The target is a pyridoxamine 5'-phosphate oxidase family protein, or one domain of it: MSTDQQPAVDLLARTDHGRVATTLGALPFLAPARHIVADERLLLRMPRSNGHHHACVDRVVAYGADNLDSAGPGDDLWSVQVIGTCEPHEPTAEQIERFGPARDAMVYLRIEPRLSTLHAADGGLERRFGPTL

The starting design is a 68-residue minibinder: MEEEEEEEEEEEEEKIEIFQKRFQFYAKHFASAVKKYERNGGIKREMILPAHAYFVAKIIELYQDMVS

Here is the predicted structure of the unmutated complex.
């Protein structure tokens, strides 16, 4: 893992869910997932019955997360995106515990971050787009 | 009746404002990501496509939330 990926990985390590994206035909494909960070790799979990993993396995995907819904007053806003090859993953018992309870059969994926981007705005972004001139 | 109409207008204006703020935030993330991809020169198209798909899908999701 290079230095450029560490800030995004640190933010992902503080959260537990996001969206995985790729293309399916001519359209963007977006699926929800839970995630954890292990060994600077991104591990994902999603329900097997949804079949979303078929669009991700053995492909380059983007995974994104943000705090726009959960940020409190005065919190900086952030959004991260990690891009990398998505592969099937066999989770350890510890990793399954970290993901938390699951009601259905789950599939697990792993993303090796190859590129990441981060956008953060201090409270100024909200002030700049609020009632101003 | 007029109070209900004013409350509905205020709710709609708030939804539009929330959408505009979040749209601008993601648009800035997208713009900076594009610049990073261009500066690196060697970024393959296979990485650019999913990166774009993410941002396009997020904007669609924001719009759907606003009109729901």
């Amino acid at each position: 893992m290079s230095t450029d990926q560490q800030p995004a990985v640190d933010l992902l390590a503080r959260t537990d869910h996001g969206r995985v994206a790729t293309t399916l035909g001519a359209l963007p494909f977006l699926a929800p997932a839970r995630h954890i960070v292990a060994d600077e790799r991104l591990l994902l979990r999603m329900p097997r019955s949804n079949g979303h993993h078929h669009a991700c396995v053995d492909r380059v995907v983007a995974y994104g997360a943000d705090n726009l819904d959960s940020a409190g007053p005065g919190d900086d806003l952030w959004s991260v995106q990690v891009i990398g090859t998505c592969e099937p993953h066999e989770p350890t018992a510890e990793q399954i515990e970290r993901f938390g309870p699951a009601r259905d059969a789950m599939v697990y994926l792993r993303i090796e971050p190859r590129l990441s981007t981060l956008h953060a705005a201090d409270g100024g972004l909200e002030r700049r787009f609020g009632p101003t001139l | 009746m007029e109070e209900e109409e004013e409350e509905e207008e205020e709710e709609e204006e708030e939804k539009i404002e929330i959408f505009q703020k979040r749209f601008q935030f993601y648009a800035k993330h997208f713009a900076s990501a594009v610049k990073k991809y261009e500066r690196n020169g060697g970024i393959k198209r296979e990485m650019i496509l999913p990166a774009h798909a993410y941002f396009v899908a997020k904007i669609i999701e924001l719009y759907q939330d606003m009109v729901s």

The site is mostly a surface of beta strands. The binder's first helix runs from the target's Leu68 loop across Ser79, His119 and Thr117, while its second helix covers target Val60, Ile83, Gln81, Leu30 and Arg19. Every structure and outcome here is computed, with no binding measurement behind it. Each round edits the template, meaning the best design so far.

What does K28H/E46I/M47G/P50H do to the starting design? It is predicted to destabilize the complex severely, so the template stays. Binder Met47 had rested on target Ile83 and Arg114, and binder Pro50 on target Val60 and Val61. The variant has no reliable placement, but glycine may leave a gap while histidine crowds the valines.

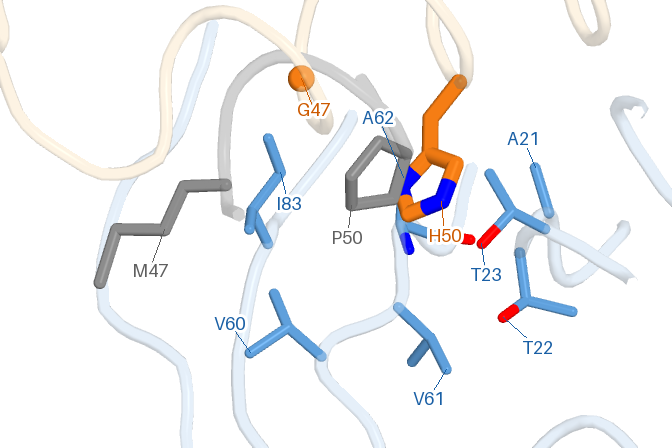
P50H and M47G near target Val60, Val61 and Ile83, with old side chains gray, new ones orange and target residues blue. These views use one predicted model apiece and draw its polar contacts as dashes; a bond that most other predictions lack is treated as absent in the text.

How does Q24T/H29Q/A53I/F55E fare? Predicted binding is far weaker. In the template, binder His29 hydrogen-bonds to target Ser79 and Thr117, and binder Phe55 lies against target Gln81. The new geometry is uncertain, though glutamine may miss those bonds, and glutamate may bring a charge into a sheltered spot.

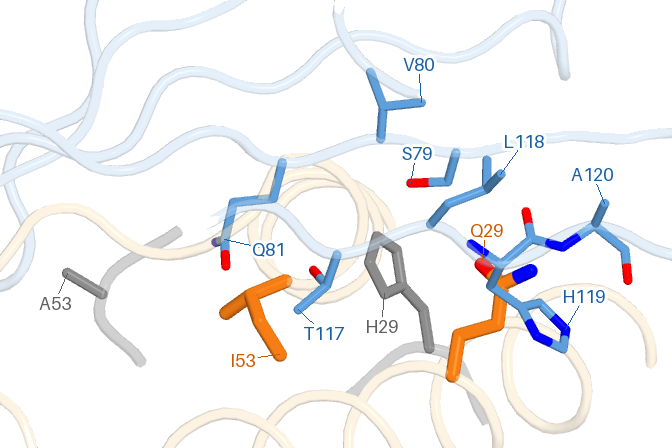
H29Q and A53I overlaid on the template's pose, with target Ser79, Thr117 and His119.

What follows from G42E/A57M/K58R? Computed binding goes up, and all three edits enter the template. On the second helix, Met57 reaches target Pro28 as well as Leu30, which alanine already touched. Binder Arg58, like the lysine before it, sits near the positive target Arg19, but now packs against it and forms salt bridges with target Asp66 and Asp69. Either edit could explain the gain; binder loop position 42 makes no lasting contact before or after.

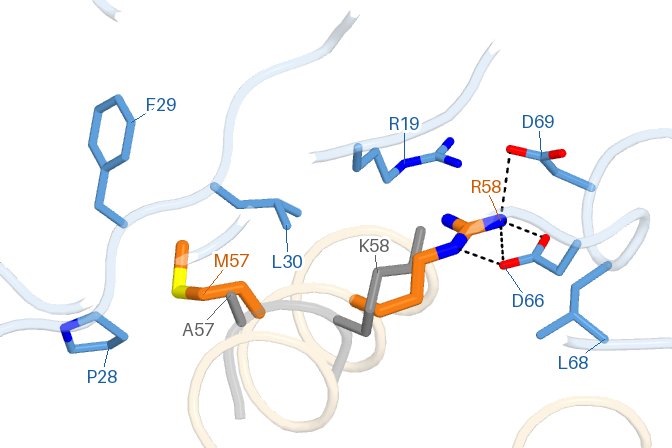
K58R and A57M among target Arg19, Pro28, Leu30, Asp66 and Asp69.

Where does A33I/E46R/M47R/R58K lead? It is predicted to be very damaging, and no dependable structure emerges. Binder Met47 had nestled among target Val60, Ile83, Arg114 and Leu115, a largely greasy patch whose positive charge could repel arginine. Restoring lysine at binder position 58 may also forfeit the aspartate bridges.

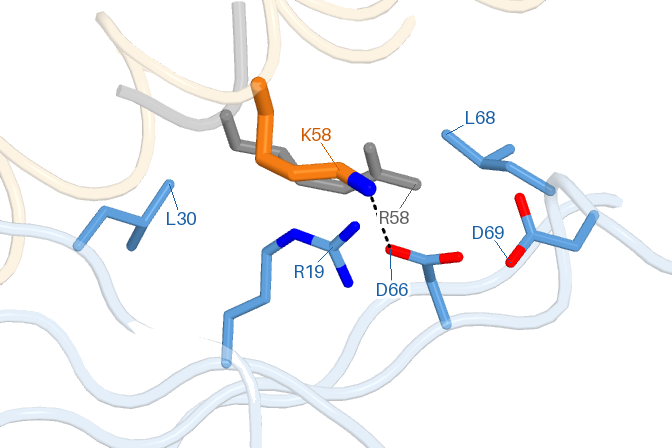
R58K beside target Arg19, Asp66 and Asp69.

What about K36Y/F55Y/L62E? This round is predicted to impair binding greatly. Binder Lys36 had hydrogen-bonded to the backbone of target Ser116, while binder Phe55 and Leu62 touched target Gln81 and Leu68, respectively. The new contacts are unclear, but losing the lysine's amine or making either packing residue more polar could be costly.

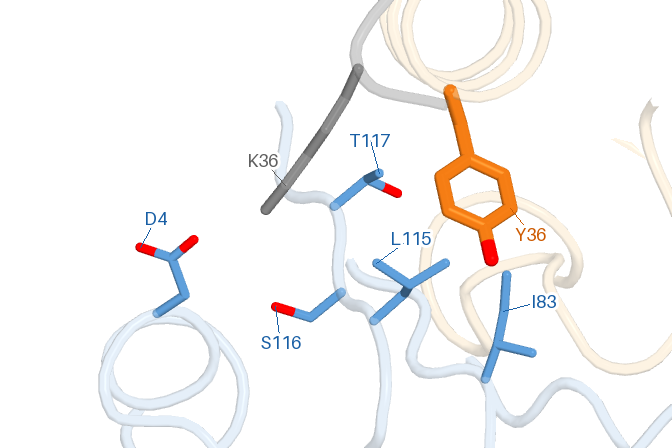
K36Y overlaid on the template's pose, near target Asp4, Ser116 and Thr117.

Which way does Y26N/I43F/Y54H/M57I move the design? Computed binding drops steeply, leaving the binder's position unresolved. Its Tyr54 had spread over a broad patch including target Ala21, Leu30 and Gly64, and its Tyr26 had covered target Leu68 and Ser79. Smaller, polar replacements probably fill these spaces less well.

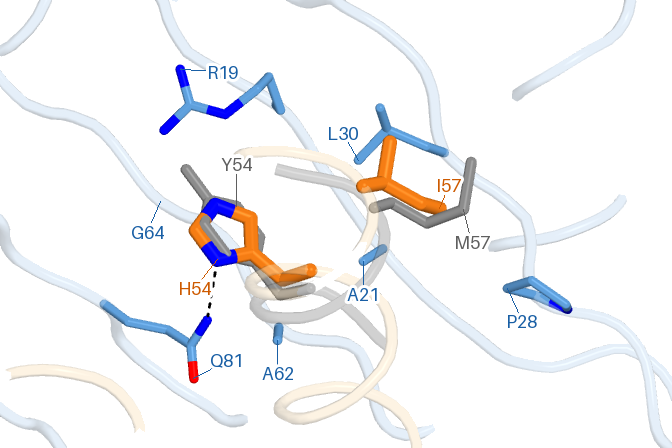
Y54H and M57I with target Ala21, Pro28, Leu30 and Gly64.

How does the complex respond to F25Q/L49Q/P50L? It is predicted to be much less stable, with no trustworthy arrangement. Binder Leu49 had only grazed target Thr23, so the likelier causes lie elsewhere. Glutamine removes the Phe25 ring from among target Leu68, Leu77, Trp78 and His119, and leucine may be too large for binder position 50.

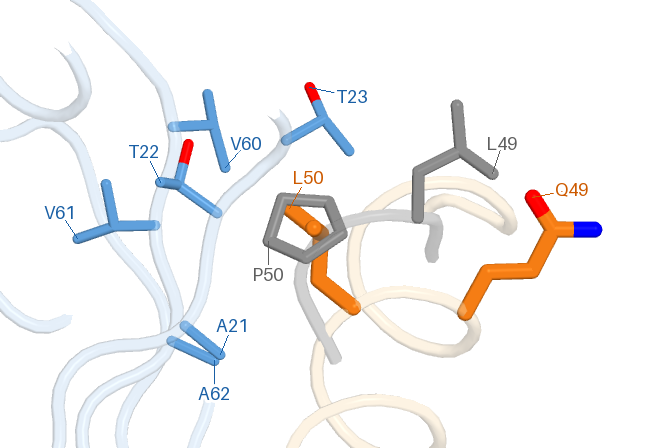
P50L and L49Q near target Thr23, Val60 and Val61.

What happens with F55T/R58K/L62F? Predicted binding is much weaker. The edits take the ring off target Gln81, replace the arginine bridging target Asp66 and Asp69, and enlarge the side chain beside target Leu68. Without a credible model the cause stays open, though lysine keeps arginine's charge without its broad fan of hydrogen-bond donors.

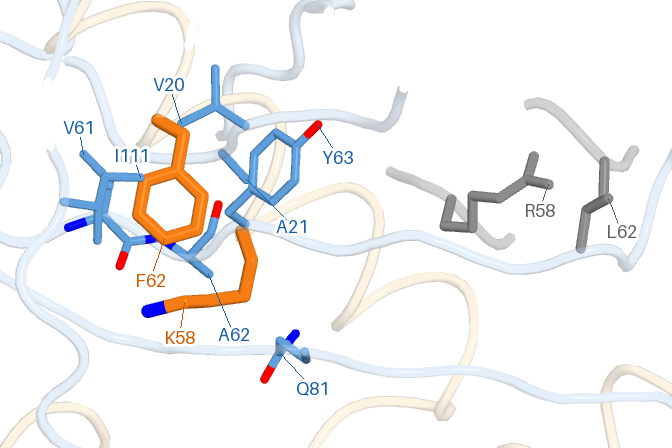
R58K and L62F overlaid on the template's pose, with target Ala21, Ala62, Tyr63 and Gln81 drawn.

And E14R/E17K/P50A/Y54F? The set is predicted to improve binding and becomes the template. Binder Ala50 keeps proline's contacts with target Val60 and Val61. Binder Phe54 gives up tyrosine's hydrogen bond to the target's Gly64 backbone, yet retains the packing and adds target Gln81, suggesting that the ring matters more than the hydroxyl. Binder Arg14 and Lys17, like the glutamates they replace, stay off the interface, but may ease repulsion in a very acidic helix. No edit can be credited alone.

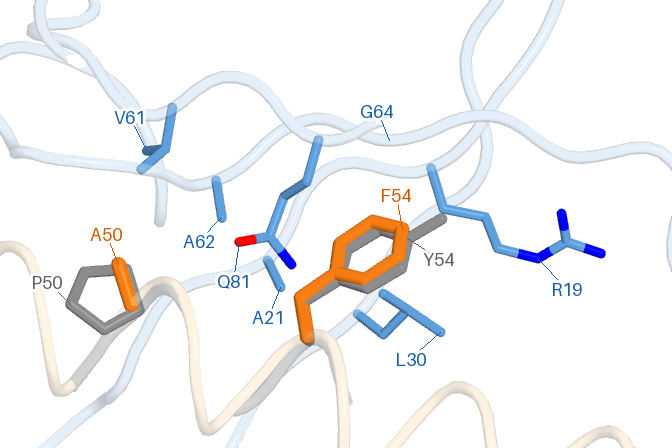
Y54F and P50A with target Leu30, Val61, Gly64 and Gln81.

What comes of A33L/K36S/R58D? It is predicted to be highly damaging. Binder Asp58 pairs with target Arg19 but loses the bridges to Asp66 and Asp69, apparently a poor exchange. Binder Ser36 lacks lysine's links to target Asp4 and Ser116, and binder Leu33 meets target Ile83 and Leu115 where alanine met Thr117.

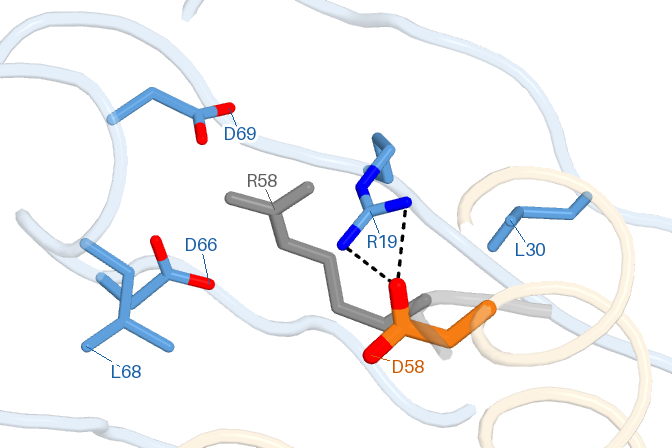
R58D with target Arg19, Asp66 and Asp69.

How does K21Q/F25W/I43F/M47D compare with the template? Computed binding goes down sharply, and the binder cannot be placed with confidence. Tryptophan may overfill the space binder Phe25 occupies by target Leu77 and His119, while aspartate at binder position 47 would offer a charge to the nonpolar target Ile83 and Leu115.

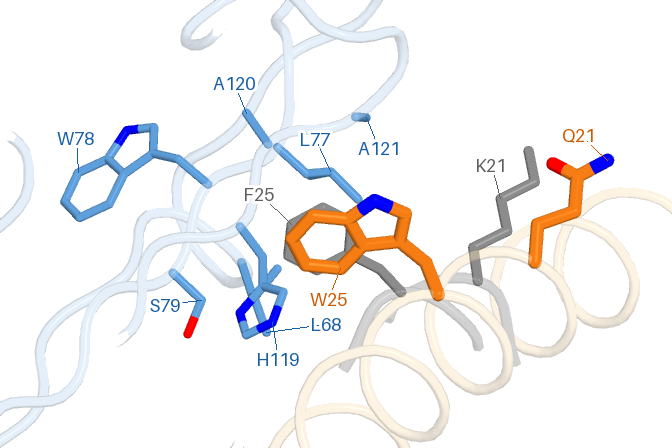
F25W and K21Q near target Leu68, Leu77, Trp78 and His119.

What is the effect of Q20E/Y26L/M47I? It is predicted to be tolerated, with binding about level, and is not carried forward. Binder Leu26 keeps target Leu68 but loses Ser79; binder Ile47 keeps target Ile83 and Leu115 but loses Val60 and Arg114. Binder position 20 remains off the interface. Preserving the main hydrophobic contacts seems to suffice here.

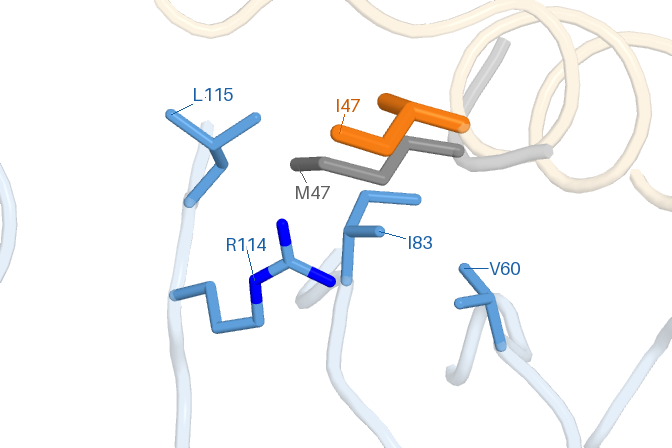
M47I with target Val60, Ile83, Arg114 and Leu115.

Where does H29N/E46H/A50I/A51L take the design? Predicted binding is far weaker. Binder Asn29 retains histidine's hydrogen bond to target Ser79 but loses the one to Thr117, along with much of the packing. Binder Ile50 shifts from target Val60 toward Thr22 and Ala62, and binder position 51 loses its backbone hydrogen bond to target Gln81. The added bulk may keep the second helix from seating closely.

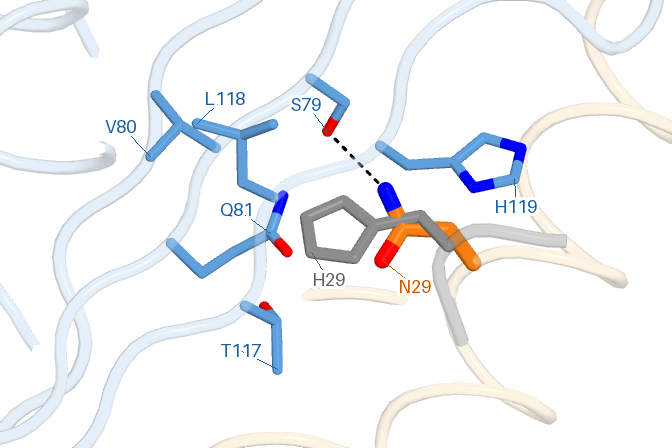
H29N beside target Ser79, Thr117 and His119.

What does Q20D/F54L/E61K bring? It is predicted to impair binding severely. Binder Glu61 had formed a salt bridge with target Arg19, which lysine would be expected to repel, and leucine lacks the flat face binder Phe54 laid over target Ala21 and Gly64. Both explanations are tentative, since the variant's pose is uncertain.

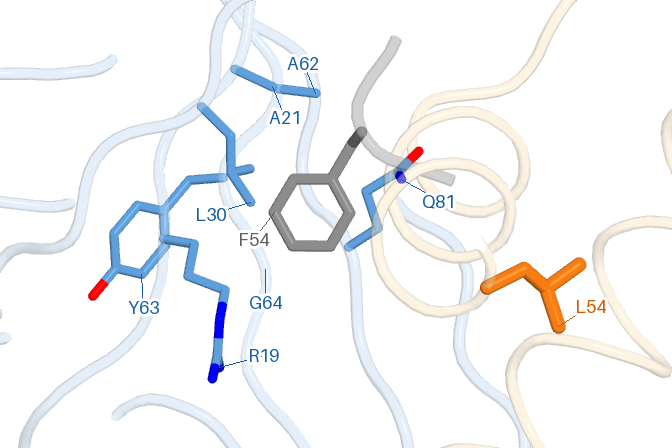
F54L overlaid on the template's pose, among target Arg19, Ala21, Leu30 and Gly64.

How about F25L/E46D/M47R/L62Y? These edits are predicted to destabilize the complex greatly, and yield no convincing bound structure. Leucine is hydrophobic, but may not span target Leu68, Trp78 and His119 as binder Phe25 does. Arginine at binder position 47, near target Arg114, is again a suspect.

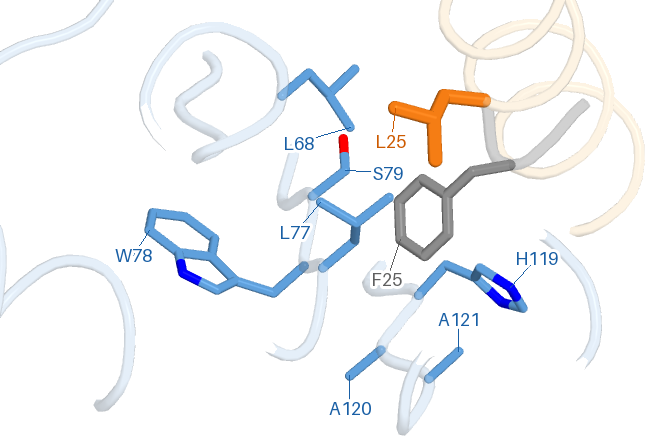
F25L overlaid on the template's pose, with target Leu68, Trp78 and His119.

What changes with I18L/R22K/Y26L? Computed binding holds about steady, and the template is kept. Binder Lys22 preserves arginine's hydrogen bond to the backbone of target Leu68, though not its contact with Asp69. Binder Leu26 still leans on that leucine, and binder Leu18 newly brushes the target around Pro73. The hold on target Leu68 appears to be what counts.

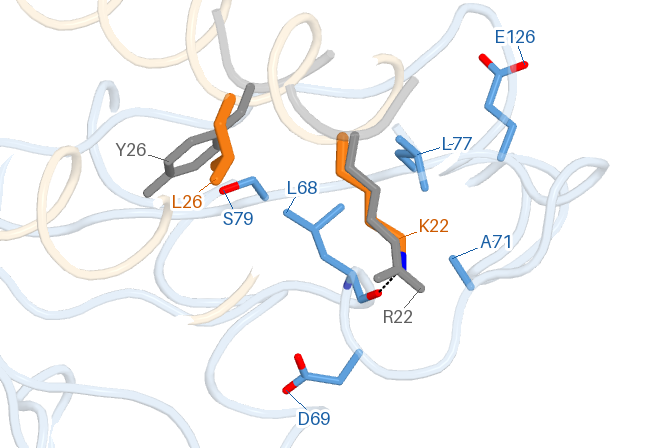
R22K and Y26L near target Leu68, Asp69 and Ser79.

How does Y26Q/A53Q/F54S turn out? Predicted binding is much weaker, despite new hydrogen bonds from binder Gln26 to target Asp66 and Ser79, and from binder Ser54 to target Arg19 and Gln81. Binder Gln53 also adds a contact with target Leu30. These gains probably cannot repay the loss of the broad packing made by binder Phe54.

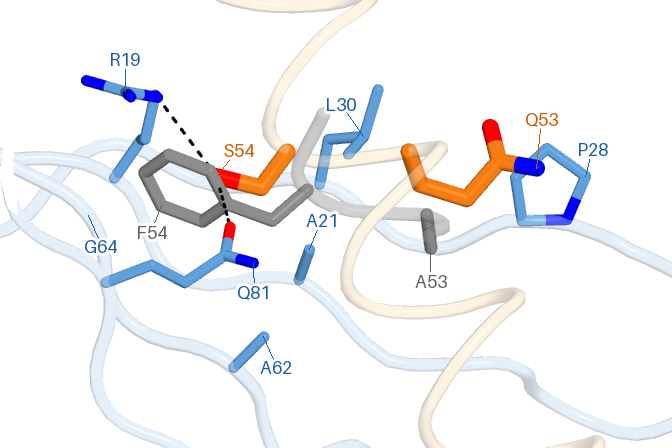
F54S and A53Q with target Arg19, Pro28, Leu30 and Gln81.

The best design combines G42E/A57M/K58R with E14R/E17K/P50A/Y54F and is predicted to bind far more strongly than the start: MEEEEEEEEEEEERKIKIFQKRFQFYAKHFASAVKKYERNGEIKREMILAAHAFFVMRIIELYQDMVS

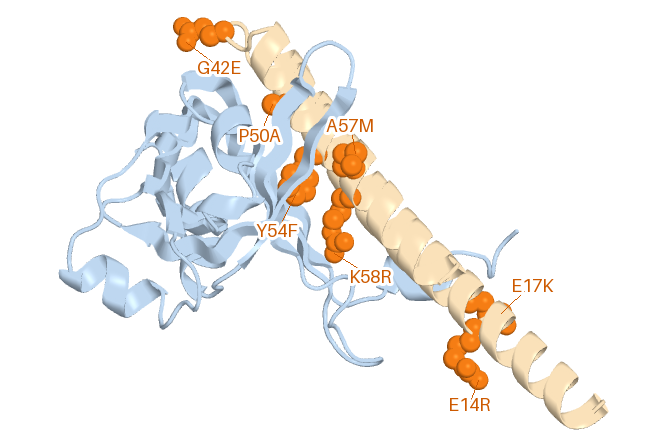
The final complex, with the target pale blue, the binder pale orange and side chains that differ from the start as orange spheres.

Because the edits came in groups, the preferences of single positions are inferences. On the binder's first helix, the predictions favor phenylalanine at 25, histidine at 29 to bond with target Ser79 and Thr117, and lysine at 36 for target Asp4 and Ser116. Beside target Leu68, they accept arginine or lysine at binder position 22 and tyrosine or leucine at 26.

On the second helix, they favor a hydrophobic residue at 47, compact ones at 50 and 51, phenyl rings at 54 and 55, and methionine at 57. Binder Arg58 suits target Asp66 and Asp69, while binder Glu61 suits target Arg19. The predictions argue against reversing those charges, placing a charge at binder position 47, crowding 50 and 51, or trading the ring at 54 for a small polar side chain.